# Fitting a minibinder to the side of a helix bundle

A helical surface that mixes greasy and charged side chains poses an awkward chemical problem. A binder has to cover exposed aromatic and aliphatic groups while accommodating the arginines, lysines and glutamates around them, which give up their water reluctantly. Our target, a four helix bundle protein from Rhodanobacteraceae, presents just such a surface.

Target sequence: MTFHLPPAVRLAETLARDIEQAVSKFHRAHRYTFGADLRADMWAVLTTANRAARKPSERAALLTRLVDQVDDLKQRLRLGQSLRQFNSFGQFEALMRSAINLGQQIGGWHRQHHPKGQDGRSHAAGQRAMTLSTRDTSMVEVNQ

Starting minibinder, 66 residues: MKELIKEIKELLKEIGKYDSSYASVIELMFKGILESKNEKFLKRFIKQLKEALKWLEEEAEEEKKQ

Predicted structure:
Amino acid sequence: MTFHLPPAVRLAETLARDIEQAVSKFHRAHRYTFGADLRADMWAVLTTANRAARKPSERAALLTRLVDQVDDLKQRLRLGQSLRQFNSFGQFEALMRSAINLGQQIGGWHRQHHPKGQDGRSHAAGQRAMTLSTRDTSMVEVNQ
Amino acid sequence: MKELIKEIKELLKEIGKYDSSYASVIELMFKGILESKNEKFLKRFIKQLKEALKWLEEEAEEEKKQ
């Protein structure tokens, strides 16, 4: 029991369970359409996170994909809120907060495997501002 | 349909040998997919479970080499 997967993997599992609970409560008209799309987005995140944790040779590329997949999941959650699929704003907000926390963990994990210069981004000042803005903007843009 | 469900259950048992928490979450998602009764999604799901199992098996083999 000394085998600790990155925190992001278990966070993804927790989020997946919470999303399945939410989808089970969608109106029938959306459960097997929008709900299926939300499940597919969550499944992609969960699968990619697990593969990245277990495949060192592919980890850097998988983490880049995972960042994008979490962003797609967040956008799907926003759509669910605008379609009034969730029990309450509180339910949506809790799921979105979990997705943002997951994205922050993945971002840190991604940086461990993408040294400076390997990103292909030469804007050190812009990257610092962009990195900070991406973390805060993801939370602020969703809630605003 | 019944054959697809049986195959998924077998894949989940194998995945659970490597990571029971992961298998448990996958099983929950499978129940949601099954409620839709969409065989296209079930077939896609099976393909993805086979890939996940392959990665878990490869990880276990690489650990033995270390």
């Amino acid at each position: 029991m000394t085998f600790h997967l990155p925190p992001a993997v278990r966070l993804a599992e927790t989020l997946a369970r919470d999303i399945e609970q939410a989808v089970s409560k969608f109106h029938r008209a959306h459960r097997y359409t929008f709900g299926a799309d939300l499940r597919a987005d969550m499944w992609a995140v969960l699968t990619t996170a697990n593969r990245a944790a277990r495949k060192p040779s592919e980890r850097a590329a998988l983490l880049t994909r995972l960042v994008d997949q979490v962003d797609d999941l967040k956008q799907r959650l926003r759509l669910g809120q605008s379609l009034r699929q969730f029990n309450s704003f509180g339910q949506f907000e809790a799921l979105m907060r979990s997705a943002i926390n997951l994205g922050q963990q993945i971002g840190g994990w991604h940086r461990q495997h993408h040294p400076k210069g390997q990103d292909g981004r030469s804007h050190a000042a812009g990257q610092r501002a962009m990195t900070l803005s991406t973390r805060d903007t993801s939370m602020v843009e969703v809630n605003q | 349909m019944k054959e697809l469900i049986k195959e998924i259950k077998e894949l989940l048992k194998e995945i659970g040998k490597y990571d029971s928490s992961y298998a448990s979450v996958i099983e929950l998602m499978f129940k949601g997919i099954l409620e839709s009764k969409n065989e296209k999604f079930l077939k896609r799901f099976i393909k993805q479970l086979k890939e996940a199992l392959k990665w878990l098996e490869e990880e276990a083999e690489e650990e033995k080499k270390q």

The binder meets the target mainly through its second and third helices. Each variant is built on the best design so far, called the template, and compared with it. All structures and binding effects here are model predictions, not experimental findings.

## Both ends of the binder's helix 2

Does binding to the target get worse or better with the Y22R variant?

Result: Much worse, most likely. The binder's Tyr22, early in helix 2, rests against the target's Leu46 and Asn50. With arginine there, the model finds no convincing placement for the binder. A flexible, charged chain is probably a poor substitute for a ring beside a leucine, especially on a face already rich in arginine.

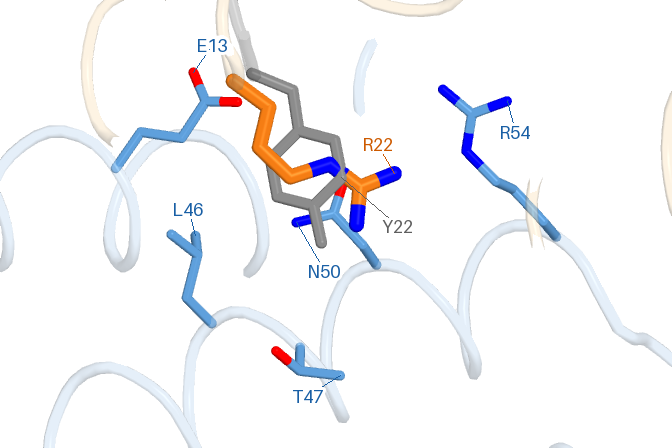
Y22R near the target's Glu13, Leu46, Thr47, Asn50 and Arg54, with the old side chain gray, the new one orange and target residues blue. The close-ups each come from a single predicted structure, whose polar contacts are dashed; the description keeps to bonds found in a majority of the models.

Is the S36Q variant a poorer binder than the template?

Result: No, it is predicted to be a better one. At the far end of helix 2, the binder's Ser36 touches the target's Tyr32. Glutamine keeps that contact and adds a hydrogen bond to the tyrosine's backbone, so its longer reach may be what helps. S36Q enters the template.

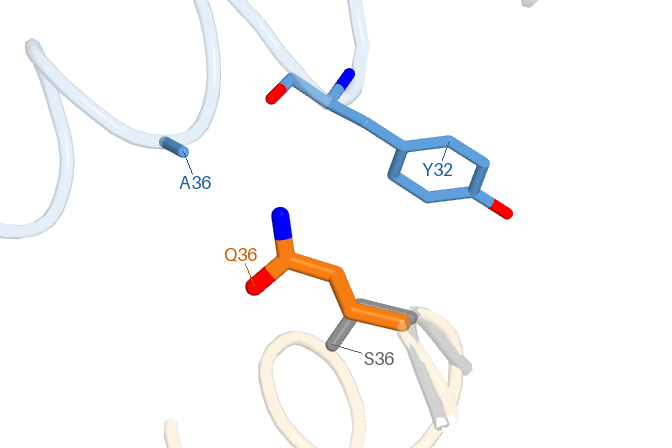
S36Q beside the target's Tyr32 and Ala36, with the old binder laid onto the new pose.

## Helix 3 and the loop facing the target's Arg54

In the computational model, does L56D tighten or loosen the complex?

Result: It loosens the modelled complex severely. The binder's Leu56, in helix 3, lies against the target's Arg54. Aspartate might seem a natural partner for arginine, yet no reliable pose emerges. Arginine also has a hydrocarbon stem and a flat face, and leucine presumably covers these in a way that a short carboxylate cannot.

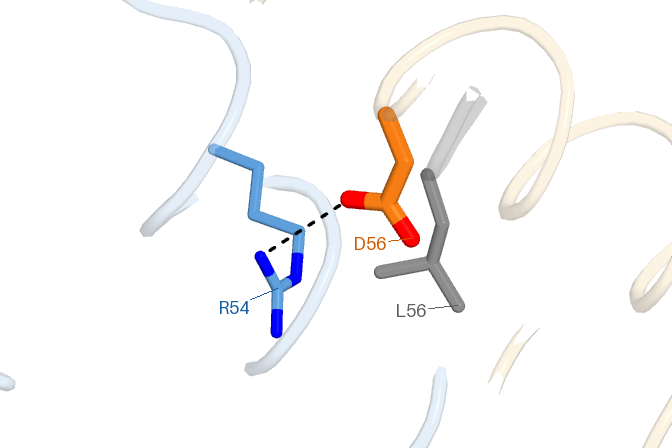
L56D next to the target's Arg54.

Assume Q48Y and L56K are introduced together. Is binding predicted to drop?

Result: Yes, it is predicted to drop steeply. In the template, Gln48 of helix 3 leans on the target's Trp43 and Leu56 on its Arg54, but the variant's position is uncertain. Lysine would bring a positive charge up to the arginine, and tyrosine might crowd the tryptophan. Either could be responsible.

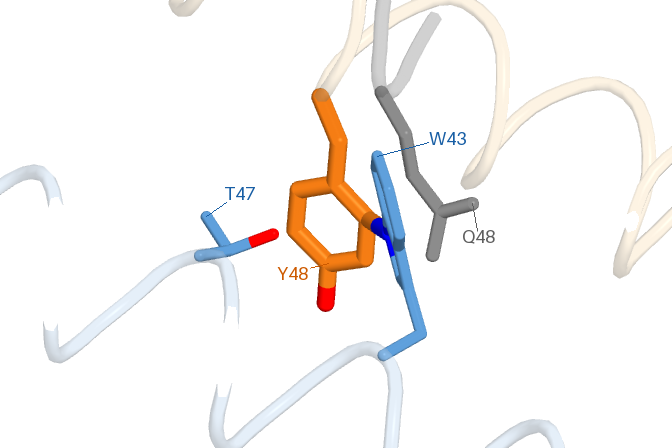
Q48Y, one of the paired replacements, with the target's Trp43 and Thr47.

In which direction does D19N shift affinity for the target?

Result: Downward; affinity likely drops. The binder's Asp19, in the loop before helix 2, forms a salt bridge with the target's Arg54 while sitting close to the like charge of Glu13. Asparagine gives up both and hydrogen bonds to the target's Asn50. The binder's Tyr22 also gains hydrogen bonds to Trp43 and Thr47, and its Val25 reaches Leu46. The lost salt bridge apparently outweighs all this, and Asp19 stays.

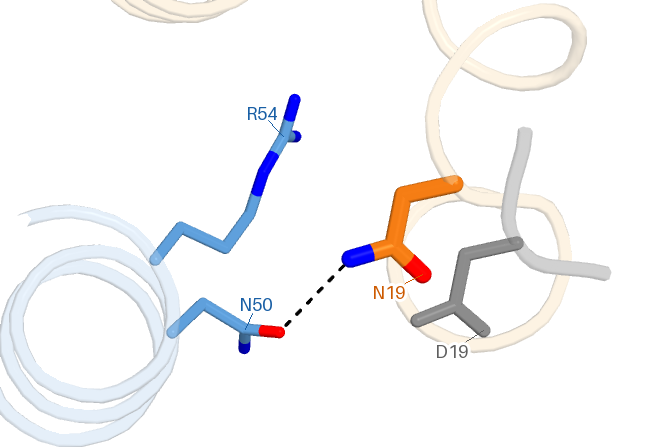
D19N with the target's Asn50 and Arg54.

## The patch around the target's Trp43 and Leu46

Does the Y22F variant make binding worse or better?

Result: Better, most likely. Phenylalanine keeps the ring against the target's Leu46 and Asn50 and also meets Thr47. Without a hydroxyl that needs water or a bonding partner, the ring may settle more comfortably on this patch. Phe22 is carried forward.

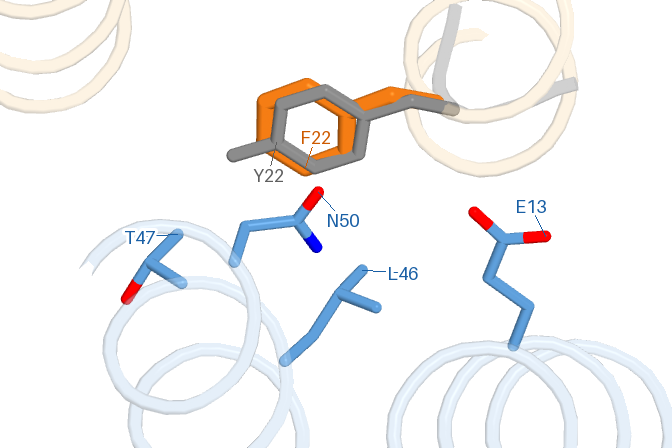
Y22F among the target's Glu13, Leu46, Thr47 and Asn50.

Is V25M a poorer binder of the target than the template?

Result: Yes, far poorer by prediction. The binder's Val25 sits on helix 2 against the target's Glu13 and Arg17. Methionine is also nonpolar, but the model can no longer dock the binder with confidence. A plausible reading is that the helices approach too closely here for a long side chain.

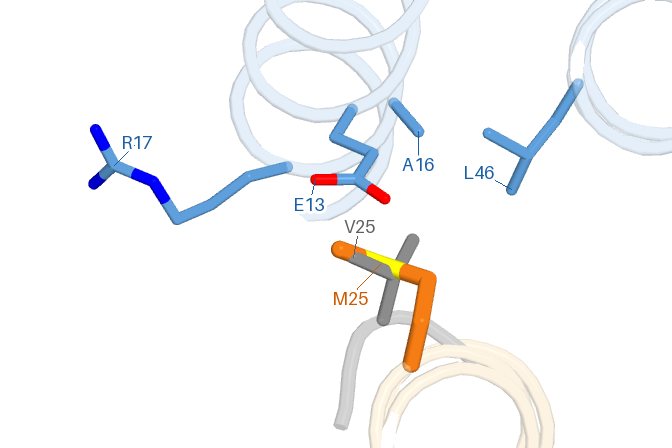
V25M with the target's Glu13, Ala16, Arg17 and Leu46.

Does Q48N tighten or loosen the modelled complex?

Result: Neither; the predicted binding is about the same. Asparagine is one methylene shorter than the binder's Gln48 and still lies against the target's Trp43. Either amide seems adequate, and the template keeps glutamine.

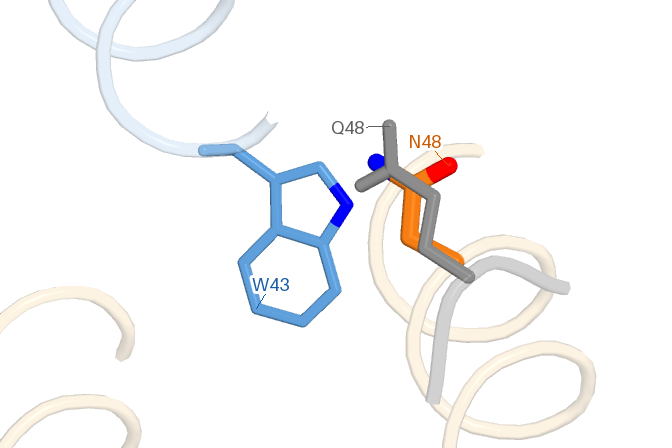
Q48N beside the target's Trp43.

Suppose I26E is introduced. Is binding predicted to fall?

Result: Yes, a large fall is predicted. The binder's Ile26, in helix 2, presses on the target's Trp43, and the glutamate variant yields no trustworthy complex. Covering a tryptophan with a carboxylate probably costs the charge its water while sacrificing good nonpolar contact.

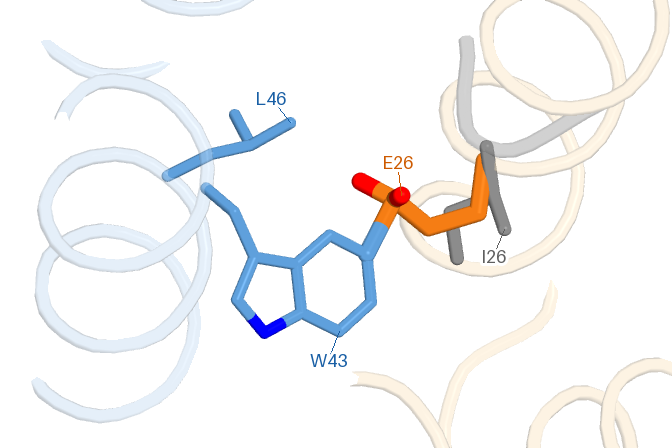
I26E near the target's Trp43 and Leu46.

Which way does F22V move affinity?

Result: Downward; affinity likely drops a long way. The binder's Phe22 spans the target's Leu46, Thr47 and Asn50, whereas valine leaves the binding mode unresolved. Taken with the arginine and tyrosine results, this suggests that greasiness alone is insufficient: the position needs the breadth of an aromatic ring.

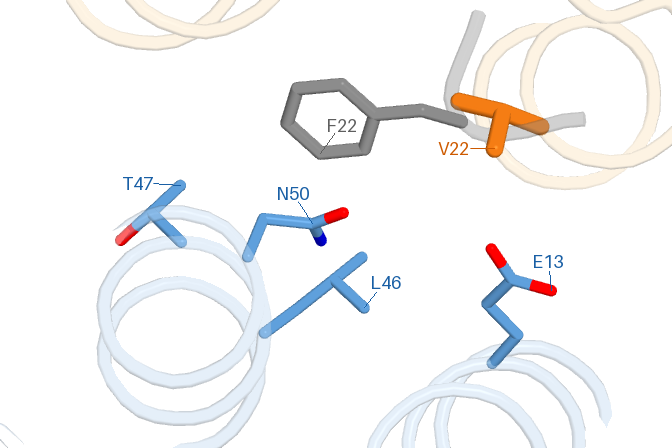
F22V with the target's Glu13, Leu46, Thr47 and Asn50.

## The polar rim of the site

Does binding get worse or better with E59A?

Result: Much better, most likely. The binder's Glu59, in helix 3, lies along the target's Arg54 and forms a salt bridge with it. Alanine loses the bridge but touches both Arg54 and Lys55. The contacts alone hardly explain so large a gain. Perhaps the small, helix-favoring residue allows a closer fit, while the binder's Asp19 already supplies the arginine with a countercharge. Ala59 joins the template.

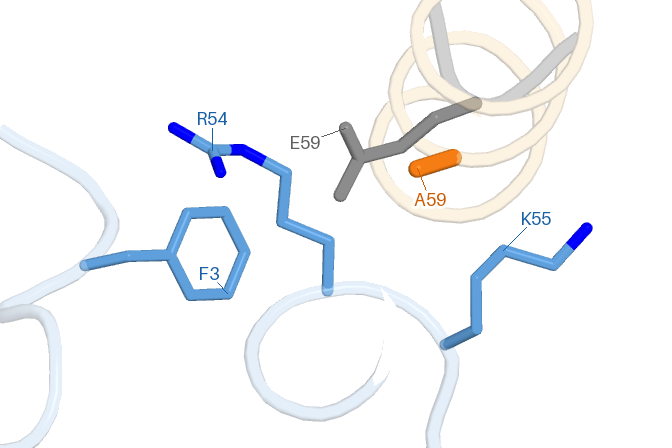
E59A with the target's Phe3, Arg54 and Lys55.

Is the L28N variant a poorer binder than the template?

Result: No, it is expected to be roughly equivalent. The binder's Leu28, on helix 2, rests on the target's Arg17 and Glu20. Asparagine only grazes them, and the binder's Val25 slips away from Leu46. Leucine's contact with these charged residues seems to contribute little, though the template retains it.

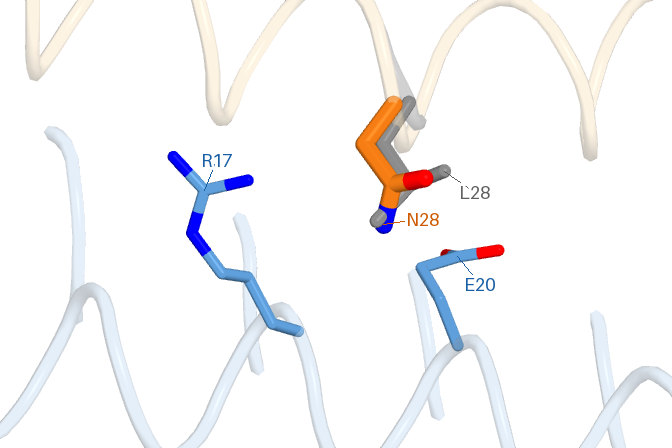
L28N beside the target's Arg17 and Glu20.

In the model, do Q36L and E58Q together tighten or loosen the complex?

Result: Neither; the modelled complex is about as stable. Leucine keeps the binder's position 36 against the target's Tyr32 and extends to Arg31, while the binder's Phe41 picks up the target's Ala36. In helix 3, glutamine trades a salt bridge to the target's Lys55 for a hydrogen bond, and removes a like charge near the target's own Glu58. The replacements may each be neutral or may cancel, and neither is kept.

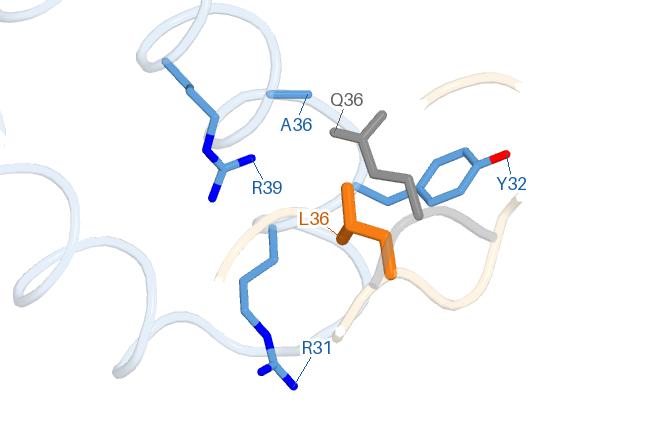
Q36L, one of the paired replacements, with the target's Arg31, Tyr32, Ala36 and Arg39.

Assume L28F and L56A are both made. Is binding predicted to drop?

Result: Yes, it is predicted to drop sharply. The binder's Phe28 keeps the target's Arg17 and Glu20 and adds Gln21, but Ala56 loses Arg54 and has no lasting partner. Other contacts disappear too: the binder's Met29 leaves the target's Met42, Trp55 leaves Asn50, and Glu62 loses its salt bridge to Lys55. Removing Leu56 is the natural suspect, since every variant lacking it fares badly, but the bulkier Phe28 cannot be cleared.

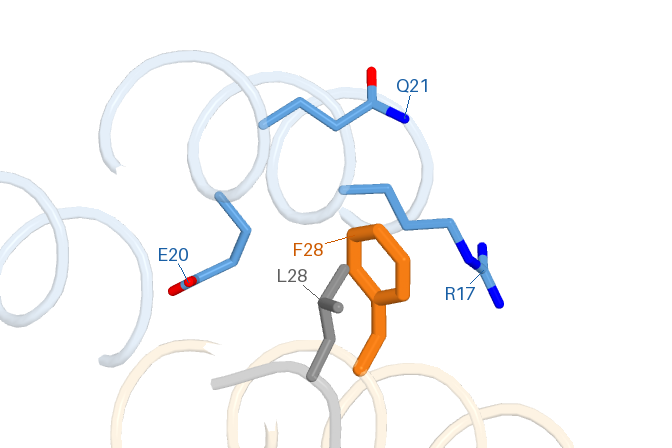
L28F, one of the paired replacements, with the target's Arg17, Glu20 and Gln21.

## The binder's core and the flanks of helix 2

In which direction do I5V and A52V together shift affinity?

Result: Upward; affinity likely rises. The binder's position 5, in helix 1, makes no steady contact with the target as either residue. Ala52 in helix 3 makes none either, but valine reaches the target's Trp43, while the binder's Leu49 lets go of it. The binder's Asp19 also nestles against Arg54, and its Met29 against Arg39. Better coverage of the tryptophan is an appealing explanation, although Val5 could act by adjusting the binder's own fold. Both go into the template.

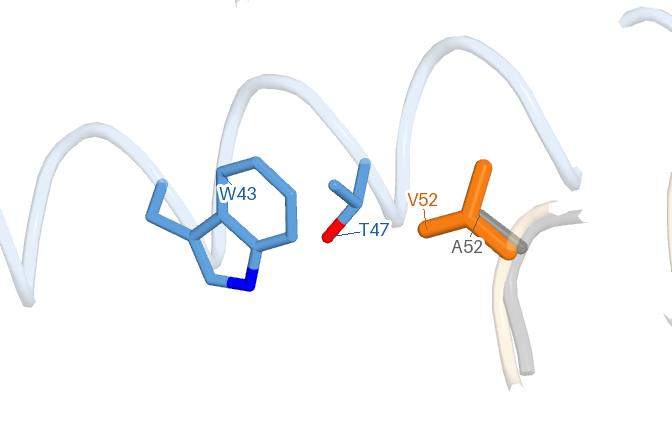
A52V, one of the paired replacements, with the target's Trp43 and Thr47.

Is binding worse or better with the I33H variant?

Result: Worse, most likely. The binder's Ile33, in helix 2, lies against the target's Arg39. Histidine does too, and the backbone of the binder's Gly32 gains a hydrogen bond to that arginine, but Met29 loses touch with it. The arginine may be better served by aliphatic neighbors than by a polar ring. Ile33 remains.

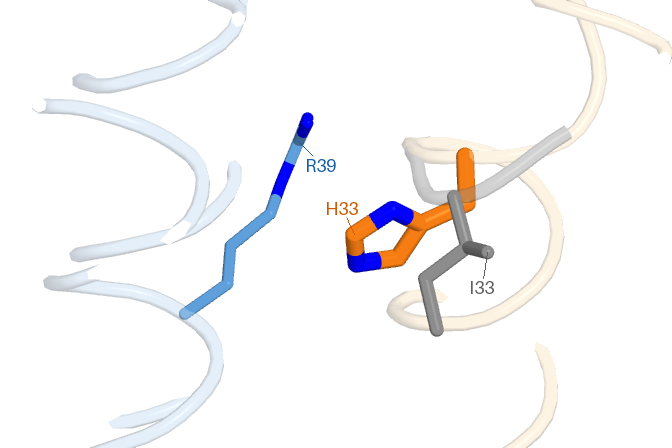
I33H against the target's Arg39.

Does E35I make a poorer binder than the template?

Result: No, the prediction is for a comparable one. The binder's Glu35, late in helix 2, touches the target's Tyr32, and isoleucine does the same. This peripheral contact seems indifferent to charge, so the template is unchanged.

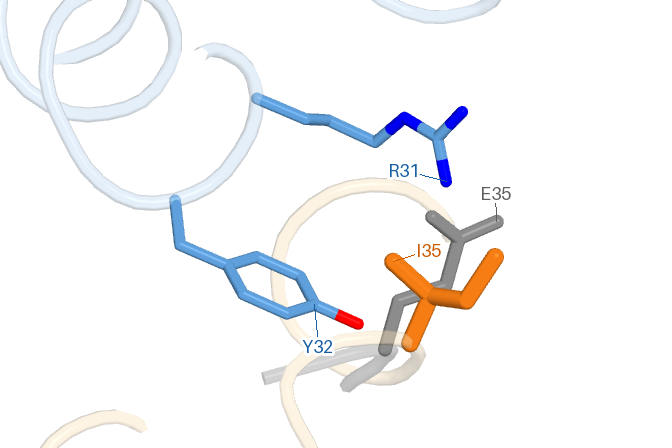
E35I near the target's Arg31 and Tyr32.

In the computational model, does S21N tighten or loosen the complex?

Result: Neither; computed binding hardly moves. The binder's Ser21, at the start of helix 2, hydrogen bonds to the target's Glu13. Asparagine drops that bond and merely brushes Arg10, Glu13 and Arg17. Water can probably stand in for the bond at little cost. Ser21 stays.

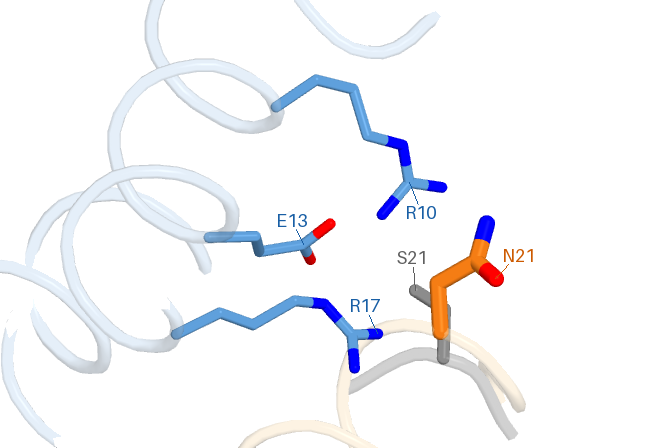
S21N with the target's Arg10, Glu13 and Arg17.

## What this target wants from a binder

The best design carries I5V, Y22F, S36Q, A52V and E59A. It is predicted to bind far better than the starting design, with a confidently modelled interface.

Final sequence: MKELVKEIKELLKEIGKYDSSFASVIELMFKGILEQKNEKFLKRFIKQLKEVLKWLEEAAEEEKKQ

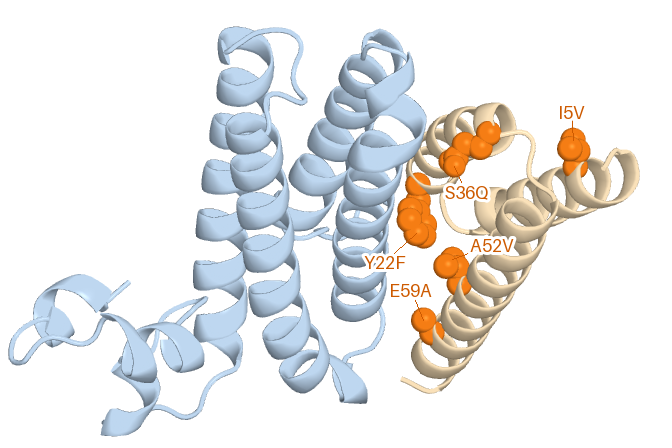
The whole final complex, with the target pale blue, the binder pale orange and side chains that differ from the start as orange spheres.

The predictions favor a well-fitted nonpolar center. The binder's position 22 wants an aromatic ring over the target's Leu46, Thr47 and Asn50, with phenylalanine ahead of tyrosine. Position 25 favors compact valine, and position 26 favors isoleucine against the target's Trp43. The binder's Met29, Phe45, Gln48 and Val52 complete the cover of that tryptophan, though Met29 and Phe45 are never varied and Val52 is tested only alongside Val5.

Around the target's arginines, the predictions often favor hydrocarbon contact: the binder's Ile33 against Arg39, and its Leu56 and small Ala59 against Arg54. Charge pairing depends on placement, since the salt bridge to Arg54 appears worth keeping from Asp19 and worth giving up from position 59. At the rim, glutamine is preferred to serine at the binder's position 36, while positions 21, 28, 35 and 48 each accept an alternative with little predicted effect.

The changes to avoid, according to the predictions, are putting a charge at the binder's positions 22, 26 or 56, shrinking the ring at 22 to valine, lengthening the side chain at 25, placing histidine at 33 and neutralizing Asp19.